# A nanobody against an SH3b domain-containing protein

Our target is an SH3b domain-containing protein from Alphaproteobacteria, possibly just one domain of it: MQINKIKVFLILLFISINFSSFANNKVGEITGKKIPRFVSIKNSEANLRIGPNKDYPIKLKYIRENIPLMVIDEFEFYGDQWRKVLDHDDNEGWMHRSLLSNNRYGIVKDKTFVEVFLAPNKRLIGKIGYGNIIKINKCEDSWCKIKIDNYTGWVKNTDFWGVFDNENFD

And here is our starting nanobody: DVQLVESGGGLVQPGGSLRLSCAASESLSSNIDIAWYRQGPGEQRELVAVIESSGITHYADSVKGRFTISRDNAKNMVYLLMSNLRPEDTAVYYCNRIPPRPWGQGTQVTVSS

Modelled complex:
Amino acid sequence: MQINKIKVFLILLFISINFSSFANNKVGEITGKKIPRFVSIKNSEANLRIGPNKDYPIKLKYIRENIPLMVIDEFEFYGDQWRKVLDHDDNEGWMHRSLLSNNRYGIVKDKTFVEVFLAPNKRLIGKIGYGNIIKINKCEDSWCKIKIDNYTGWVKNTDFWGVFDNENFD
Amino acid sequence: DVQLVESGGGLVQPGGSLRLSCAASESLSSNIDIAWYRQGPGEQRELVAVIESSGITHYADSVKGRFTISRDNAKNMVYLLMSNLRPEDTAVYYCNRIPPRPWGQGTQVTVSS
């Protein structure tokens, strides 16, 4: 990644449209999208590889669909696009972009269960156990509206892995 | 861009040992995964060993138990210690990051049969 800090302490204002200021938010070289960002596994199986092509060994295989992953780098090899991803257990590796979806999911981590509410700061209506994957329909004001099976409700955005602290989306 | 230079190759008898060096022009500690590759006569370049920035290692099945990859961040060096060498280990050995950058000259290892 080439966020060149060809910073120039003495550079006059007229030539410094300061790309450094804009480069505080890292972007992927291939897509221009923010790095890091969350995506999810599209299929019921997905190989995580040591490097960004099919000739690199498989490091592990995911066998559940909709596992949330954090994209932390991008690479293109002869027209094929790859993502460097990190999972909730800190496993890191490369995955072909075709195995990934922009659909948002979370996973219950670090807690035996998380509380589900009717609405933000309202009545408790259920609990979701460790290791469950939840679909995230919307996040705002530190709450996320989620769905798991036929169950819908709201959870705090800090109670699962798959969203950033200040992230809003619908 | 980090630049990597291979050295330490040579002629060695079967069963012998050799240590290859990969000298980096910059610090290796910042999310840079380094790997050794090799290319034998008439063969495609193949992955031999990986050391992640975290220190986690991986080896090709053909060298597991015989080769050890290590890194010395203070010296900006990555090493490949090759033990119990066999004639089929004869190749030009390259180090590179993952994803790879343009390949260097490599270092020749020849195991006489």

We number each chain sequentially, without an antibody numbering scheme. Everything said here about structure and binding comes from computation, not from experiment.

The site combines the target's loop residues Ile50, Gly51, Pro52, Tyr56 and Pro57 with its strand residues Lys59, Phe75, Lys84, Glu92 and Trp94. The nanobody brings all three CDR loops to it, plus some framework: its Tyr37 hydrogen-bonds to the target's Tyr56, and its Leu47 rests on the target's Pro57. Each mutant is built on the running best and compared with it.

## CDR3 and its neighbors

We begin with I98F. The nanobody's Ile98, in CDR3, lies against the target's Tyr56. What this mutant does to predicted binding is reduce it. No dependable pose emerges, so we can only suppose that a rigid ring fits poorly where the branched chain sat. We keep the starting design.

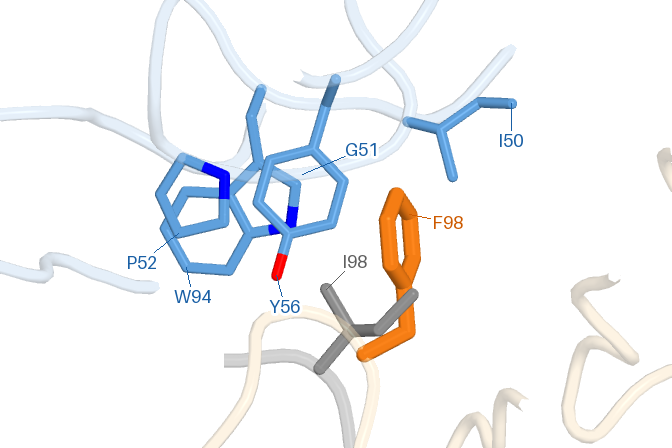
I98F is overlaid on the earlier pose, old side chain gray and new one orange, with the target's Ile50, Pro52, Tyr56 and Trp94 among the residues in blue. Here and below, any dashes link polar atoms that lie close in one sampled model; only those that persist from model to model count as bonds in the text.

Now take V50I with P99L. The nanobody's Val50, in CDR2, touches the target's Ile50, while Pro99, in CDR3, nestles against the target's Pro52, Phe75 and Trp94. This mutant is one to drop, predicted to bind far worse. Its placement is uncertain. Proline rings stack well on aromatics, which leucine may not reproduce, but either mutation could be responsible.

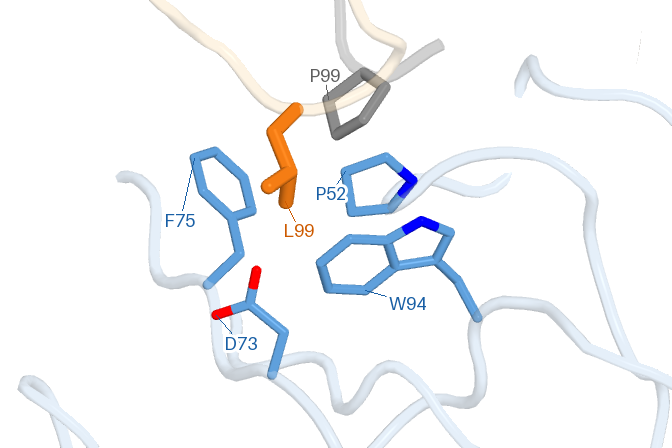
P99L is shown with the target's Pro52, Asp73, Phe75 and Trp94.

Next come S53T and P100I. Ser53, in CDR2, has no lasting contact, and Pro100, in CDR3, only grazes the target's Tyr56 and Phe75. The pair yields a binder expected to grip about as firmly as the running best. The new side chains remain just as peripheral, which probably explains the tolerance. Neither is carried forward.

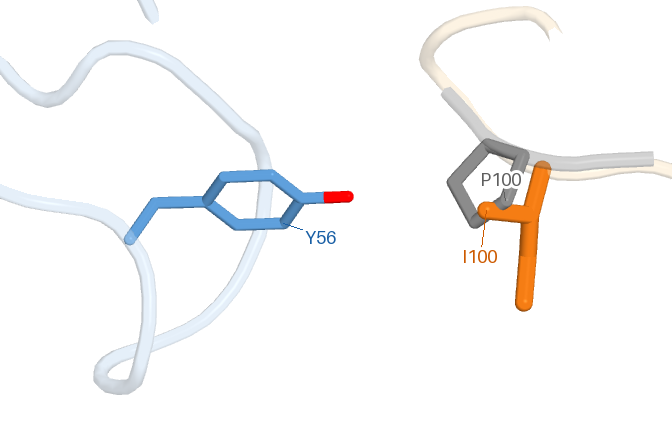
P100I is shown beside the target's Tyr56.

## The loops facing the target's lysines

Here we combine D33Y with I98F. Asp33, in CDR1, forms a salt bridge with the target's Lys84, and Ile98 leans on the target's Tyr56. Predicted affinity turns out far lower, and no pose can be trusted. The fall exceeds that of I98F alone, suggesting that tyrosine adds a cost in this combination.

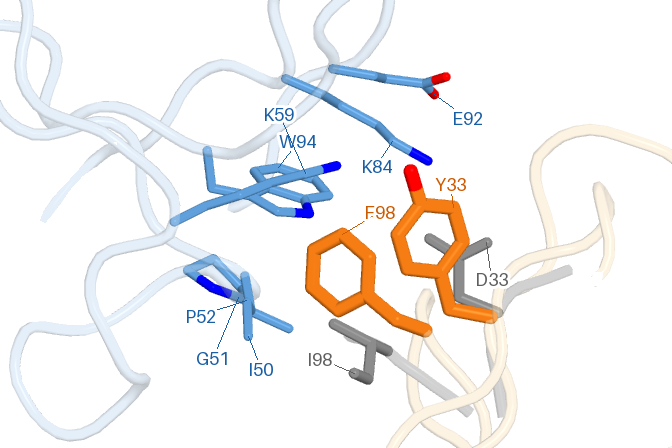
I98F and D33Y are overlaid on the earlier pose near the target's Ile50, Pro52, Lys84, Glu92 and Trp94.

Consider E52R with P99G. Glu52, in CDR2, makes a salt bridge to the target's Lys59, and Pro99 sits on the target's proline and aromatic patch. With both mutations in place, the modelled engagement is far worse, and the nanobody finds no convincing position. Arginine would set a positive charge against lysine, and glycine would remove a ring and loosen CDR3. We cannot divide the blame.

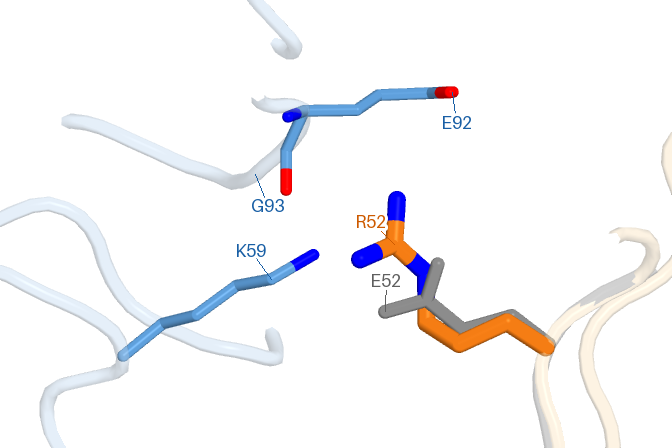
E52R is overlaid on the earlier pose beside the target's Lys59, Glu92 and Gly93.

Now D33F with T57P. Asp33 pairs with the target's Lys84, while Thr57, in CDR2, makes no steady contact. What this mutant does to predicted binding is improve it, and it becomes the running best.

The salt bridge goes, and Phe33 instead lies against the target's Ile50 and Glu92. The backbone of the nanobody's Asn31 now hydrogen-bonds to the target's Lys84, and its Ile98 also reaches the target's Ile50. Burying nonpolar surface may be worth more than an exposed charge pair. But the nanobody's new Pro57, though still out of contact, could help by stiffening CDR2, so the credit belongs to the pair.

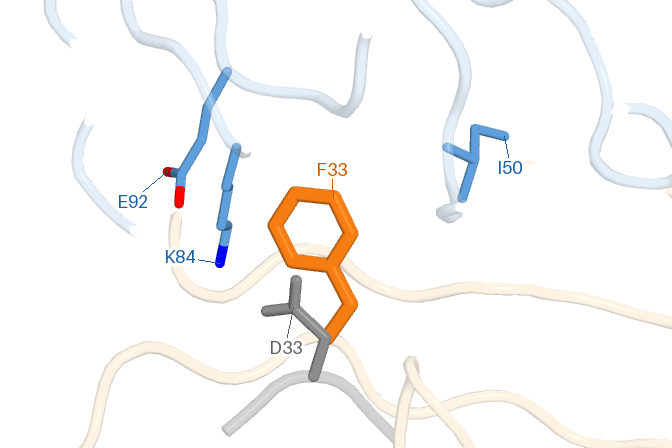
D33F is shown with the target's Ile50, Lys84 and Glu92.

## Facing Glu92 and the aromatic patch

Our next mutant carries S53Q and P99T. Ser53 now brushes the target's Glu92, and Pro99 still meets the target's Pro52, Phe75 and Trp94. We drop this one, since it is predicted to bind far worse. There is no reliable pose to inspect. Threonine's hydroxyl seems ill suited to that nonpolar patch, although the longer glutamine may contribute too.

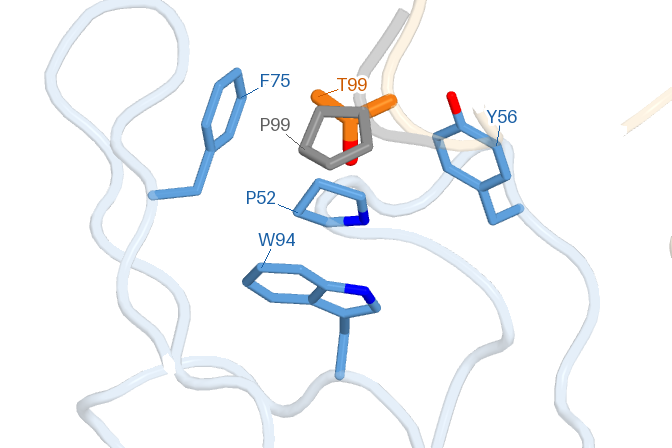
P99T is overlaid on the earlier pose among the target's Pro52, Tyr56, Phe75 and Trp94.

Then we have F33L with P99Y, changing the ring on the target's Ile50 and Glu92 and the proline on its aromatic patch. This yields a binder expected to grip far less firmly, with no settled pose. Leucine lacks phenylalanine's flat face, and tyrosine may be too bulky for proline's place; either could matter.

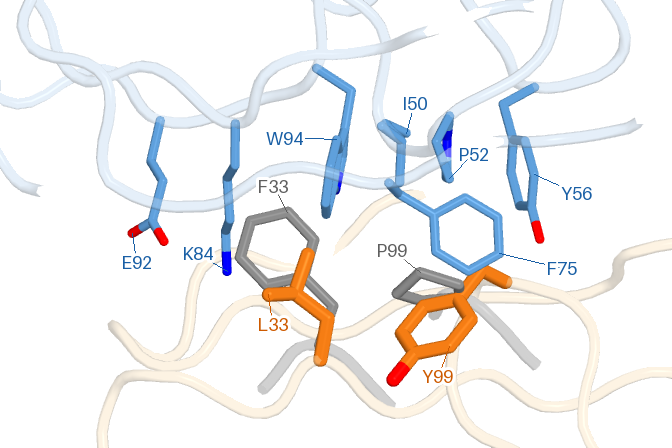
P99Y and F33L are overlaid on the earlier pose near the target's Ile50, Pro52, Phe75, Glu92 and Trp94.

## Along CDR1

Now take I32Y with S53T. Ile32, in CDR1, has no persistent contact, and Ser53 only skims the target's Glu92. Computed affinity turns out higher, so both mutations join the running best. Tyr32 stays off the target, Thr53 skims Glu92 as serine did, and the nanobody's Asn31 actually loses its hydrogen bond to the target's Lys84. The contacts do not explain this gain. S53T appeared earlier in a neutral pair, but that different background cannot tell us which mutation helps here.

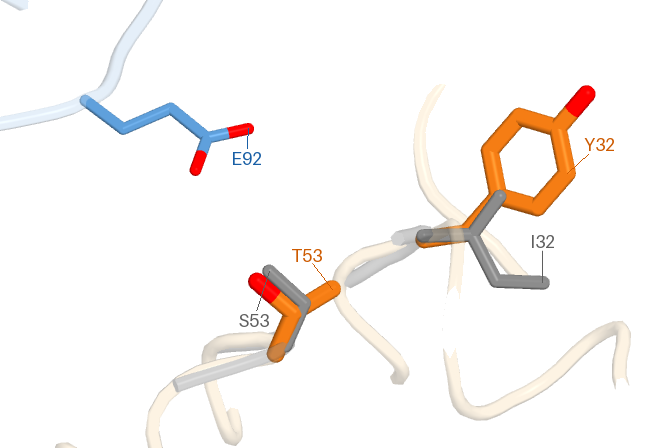
S53T and I32Y are shown with the target's Glu92.

Next is F33H alone, replacing the ring that covers the target's Ile50 and Glu92. With histidine in place, the target is predicted to be engaged worse than by the running best.

His33 keeps the target's Ile50 but loses Glu92, and the interface shifts. The nanobody's Val50 leaves the target's Ile50, its Glu52 loses the salt bridge to Lys59, and its Leu47 moves from the target's Pro57 to Tyr56. New contacts, from its His58 to the target's Pro57 and its Pro100 to Phe75, apparently do not compensate. A smaller, more polar ring seems to seat the nanobody less well, so Phe33 stays.

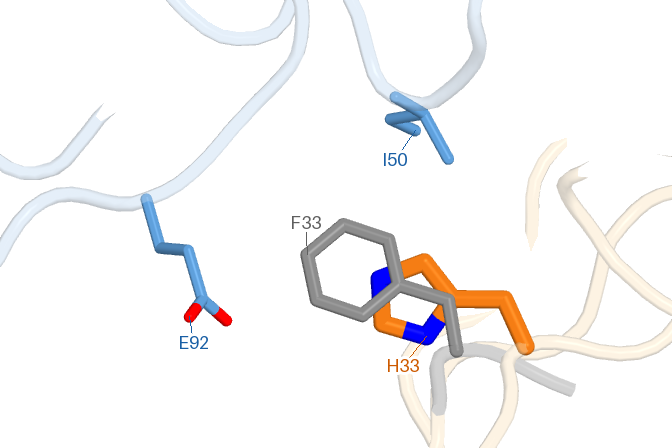
F33H is shown with the target's Ile50 and Glu92.

Now L28I, at a CDR1 position with no steady hold on the target. What this mutant does to computed binding is improve it, giving us a new running best. Ile28 makes no steady contact either, but the hydrogen bond from the nanobody's Asn31 backbone to the target's Lys84 returns. Branching closer to the backbone may favor a loop shape that presents that bond.

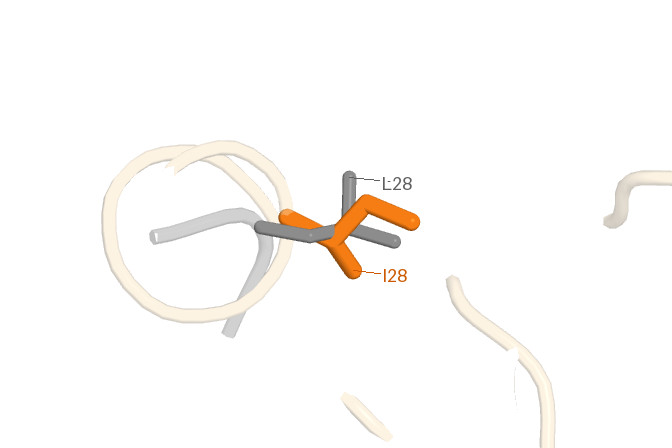
L28I is shown with no target residue near enough to be drawn.

## Around the target's Ile50 and Pro52

Consider F33N with P99W. Phe33 covers the target's Ile50 and Glu92, and Pro99 rests on its Pro52, Phe75 and Trp94. This is a mutant to drop, expected to bind far worse. The pose is unresolved. Plausibly, asparagine offers too little nonpolar surface and tryptophan too much bulk, but the effects are entangled.

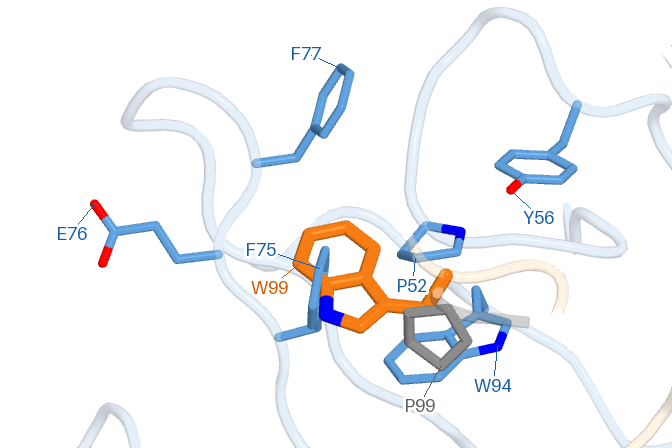
P99W is overlaid on the earlier pose near the target's Pro52, Tyr56, Phe75, Phe77 and Trp94.

Next we pair V50R with E52Q in CDR2, where Val50 touches the target's Ile50 and Glu52 pairs with its Lys59. They yield a binder predicted to grip far less firmly, without a credible pose. Arginine would push a long, charged chain into a nonpolar contact, and glutamine would give up the charge attracting lysine. Both are reasonable suspects.

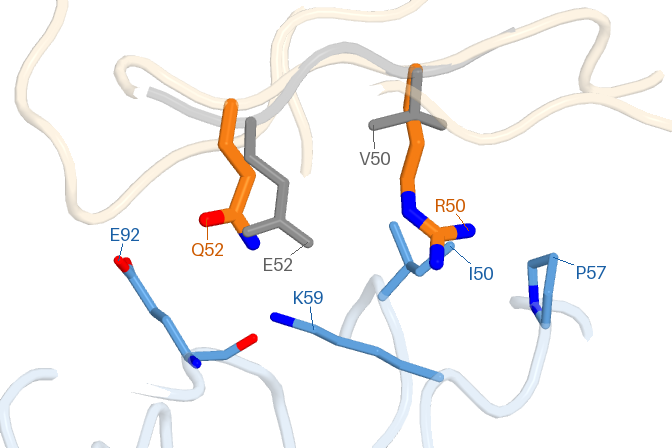
E52Q and V50R are overlaid on the earlier pose with the target's Ile50, Pro57, Lys59 and Glu92.

Now E52Y with I98L. Glu52 holds the salt bridge to the target's Lys59, and Ile98 touches both its Ile50 and Tyr56. Modelled affinity turns out far lower, and the placement is again doubtful. Tyrosine cannot form a salt bridge, and leucine, though as large as isoleucine, branches differently and may fit less snugly. This pair cannot separate those explanations.

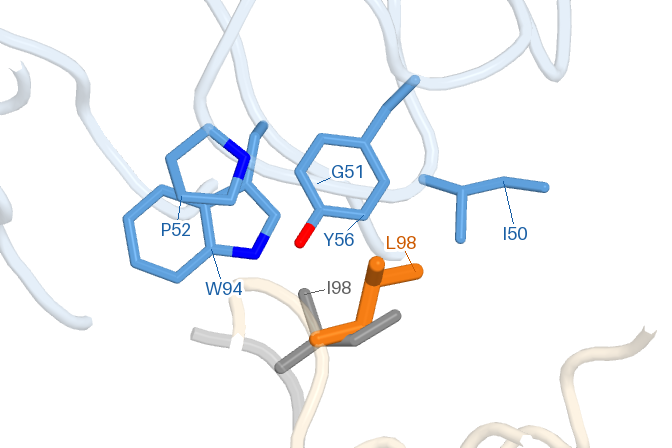
I98L is overlaid on the earlier pose beside the target's Ile50, Gly51, Pro52, Tyr56 and Trp94.

Here is P99A by itself, at the proline facing the target's Pro52, Phe75 and Trp94. With alanine in place, predicted engagement is far worse than for the running best, and no reliable pose survives. This time the loss belongs to position 99 alone. Alanine is small and nonpolar, so crowding and polarity are unlikely causes. Proline's ring and backbone constraint probably both matter, which fits every replacement we have seen here.

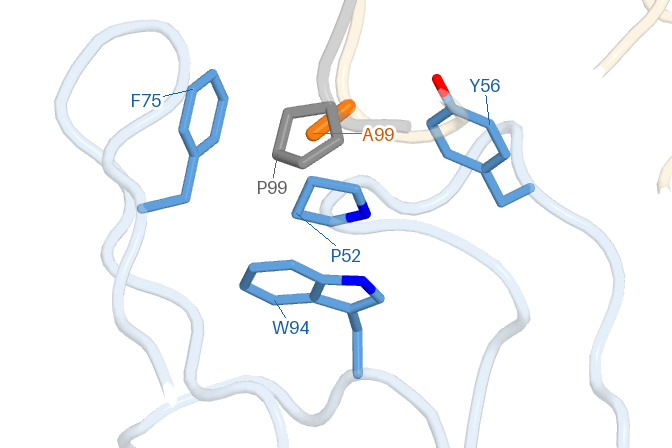
P99A is overlaid on the earlier pose among the target's Pro52, Tyr56, Phe75 and Trp94.

## CDR1 beside Lys84 and Glu92

Take F33P, again changing the ring on the target's Ile50 and Glu92. What this mutant does to expected binding is reduce it sharply. Pro33 holds no steady contact. The nanobody's Asn31, Leu47 and Val50 lose their respective partners, the target's Lys84, Pro57 and Ile50, while its Glu52 settles on the target's Ile50 and its His58 on Pro57. Proline probably lacks the reach, and may distort the backbone as well.

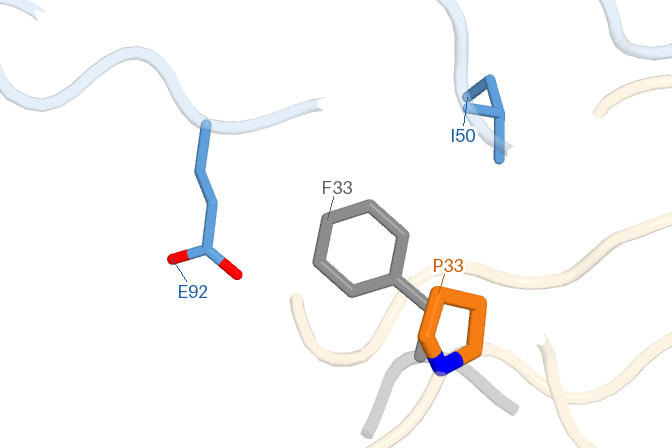
F33P is shown with the target's Ile50 and Glu92.

Now N31D, at the CDR1 residue whose backbone hydrogen-bonds to the target's Lys84. This mutant we drop, as it is predicted to bind worse. You might expect aspartate to pair with lysine, but Asp31 merely grazes it, and the hydrogen bond is gone. The charge may disturb the loop geometry that the backbone bond requires.

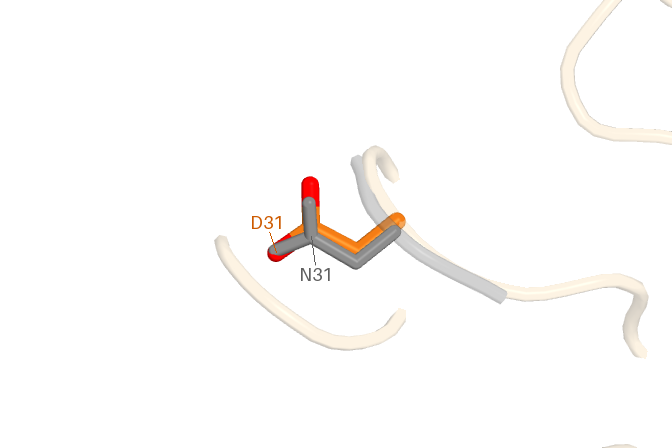
N31D is shown with no target residue close enough to appear.

## What this target wants

Our best design overall carries L28I, I32Y, D33F, S53T and T57P: DVQLVESGGGLVQPGGSLRLSCAASESISSNYFIAWYRQGPGEQRELVAVIETSGIPHYADSVKGRFTISRDNAKNMVYLLMSNLRPEDTAVYYCNRIPPRPWGQGTQVTVSS

It is predicted to bind far better than the starting nanobody, although its modelled interface is only moderately confident.

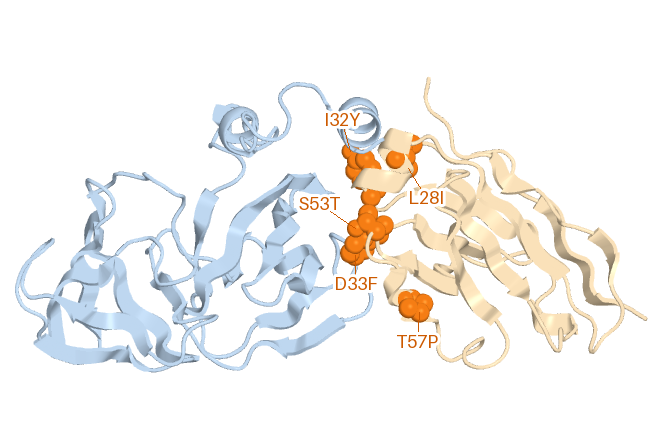
The final complex is shown with the target pale blue, the nanobody pale orange and the side chains that differ from the start as orange spheres.

The predictions favor a nonpolar core. They want proline at the nanobody's position 99, against the target's Pro52, Phe75 and Trp94, and phenylalanine at 33, over the target's Ile50 and Glu92. At 98 they prefer isoleucine to phenylalanine, touching the target's Ile50 and Tyr56. Single mutations support all three choices.

Around that core, they favor neutral Asn31, with its backbone toward the target's Lys84. Compact Val50 on the target's Ile50 and acidic Glu52 opposite its Lys59 also look worth keeping, though both were changed only in pairs. The nanobody's Tyr37, Leu47 and His58 complete the interface but were never varied.

The predictions argue against replacing Pro99, putting histidine or proline at 33, enlarging Ile98 to a ring, or adding an acid at 31 just because a lysine is nearby. They also reward attention to the nanobody's supporting loop residues, such as Ile28, which may help shape the interface without touching the target.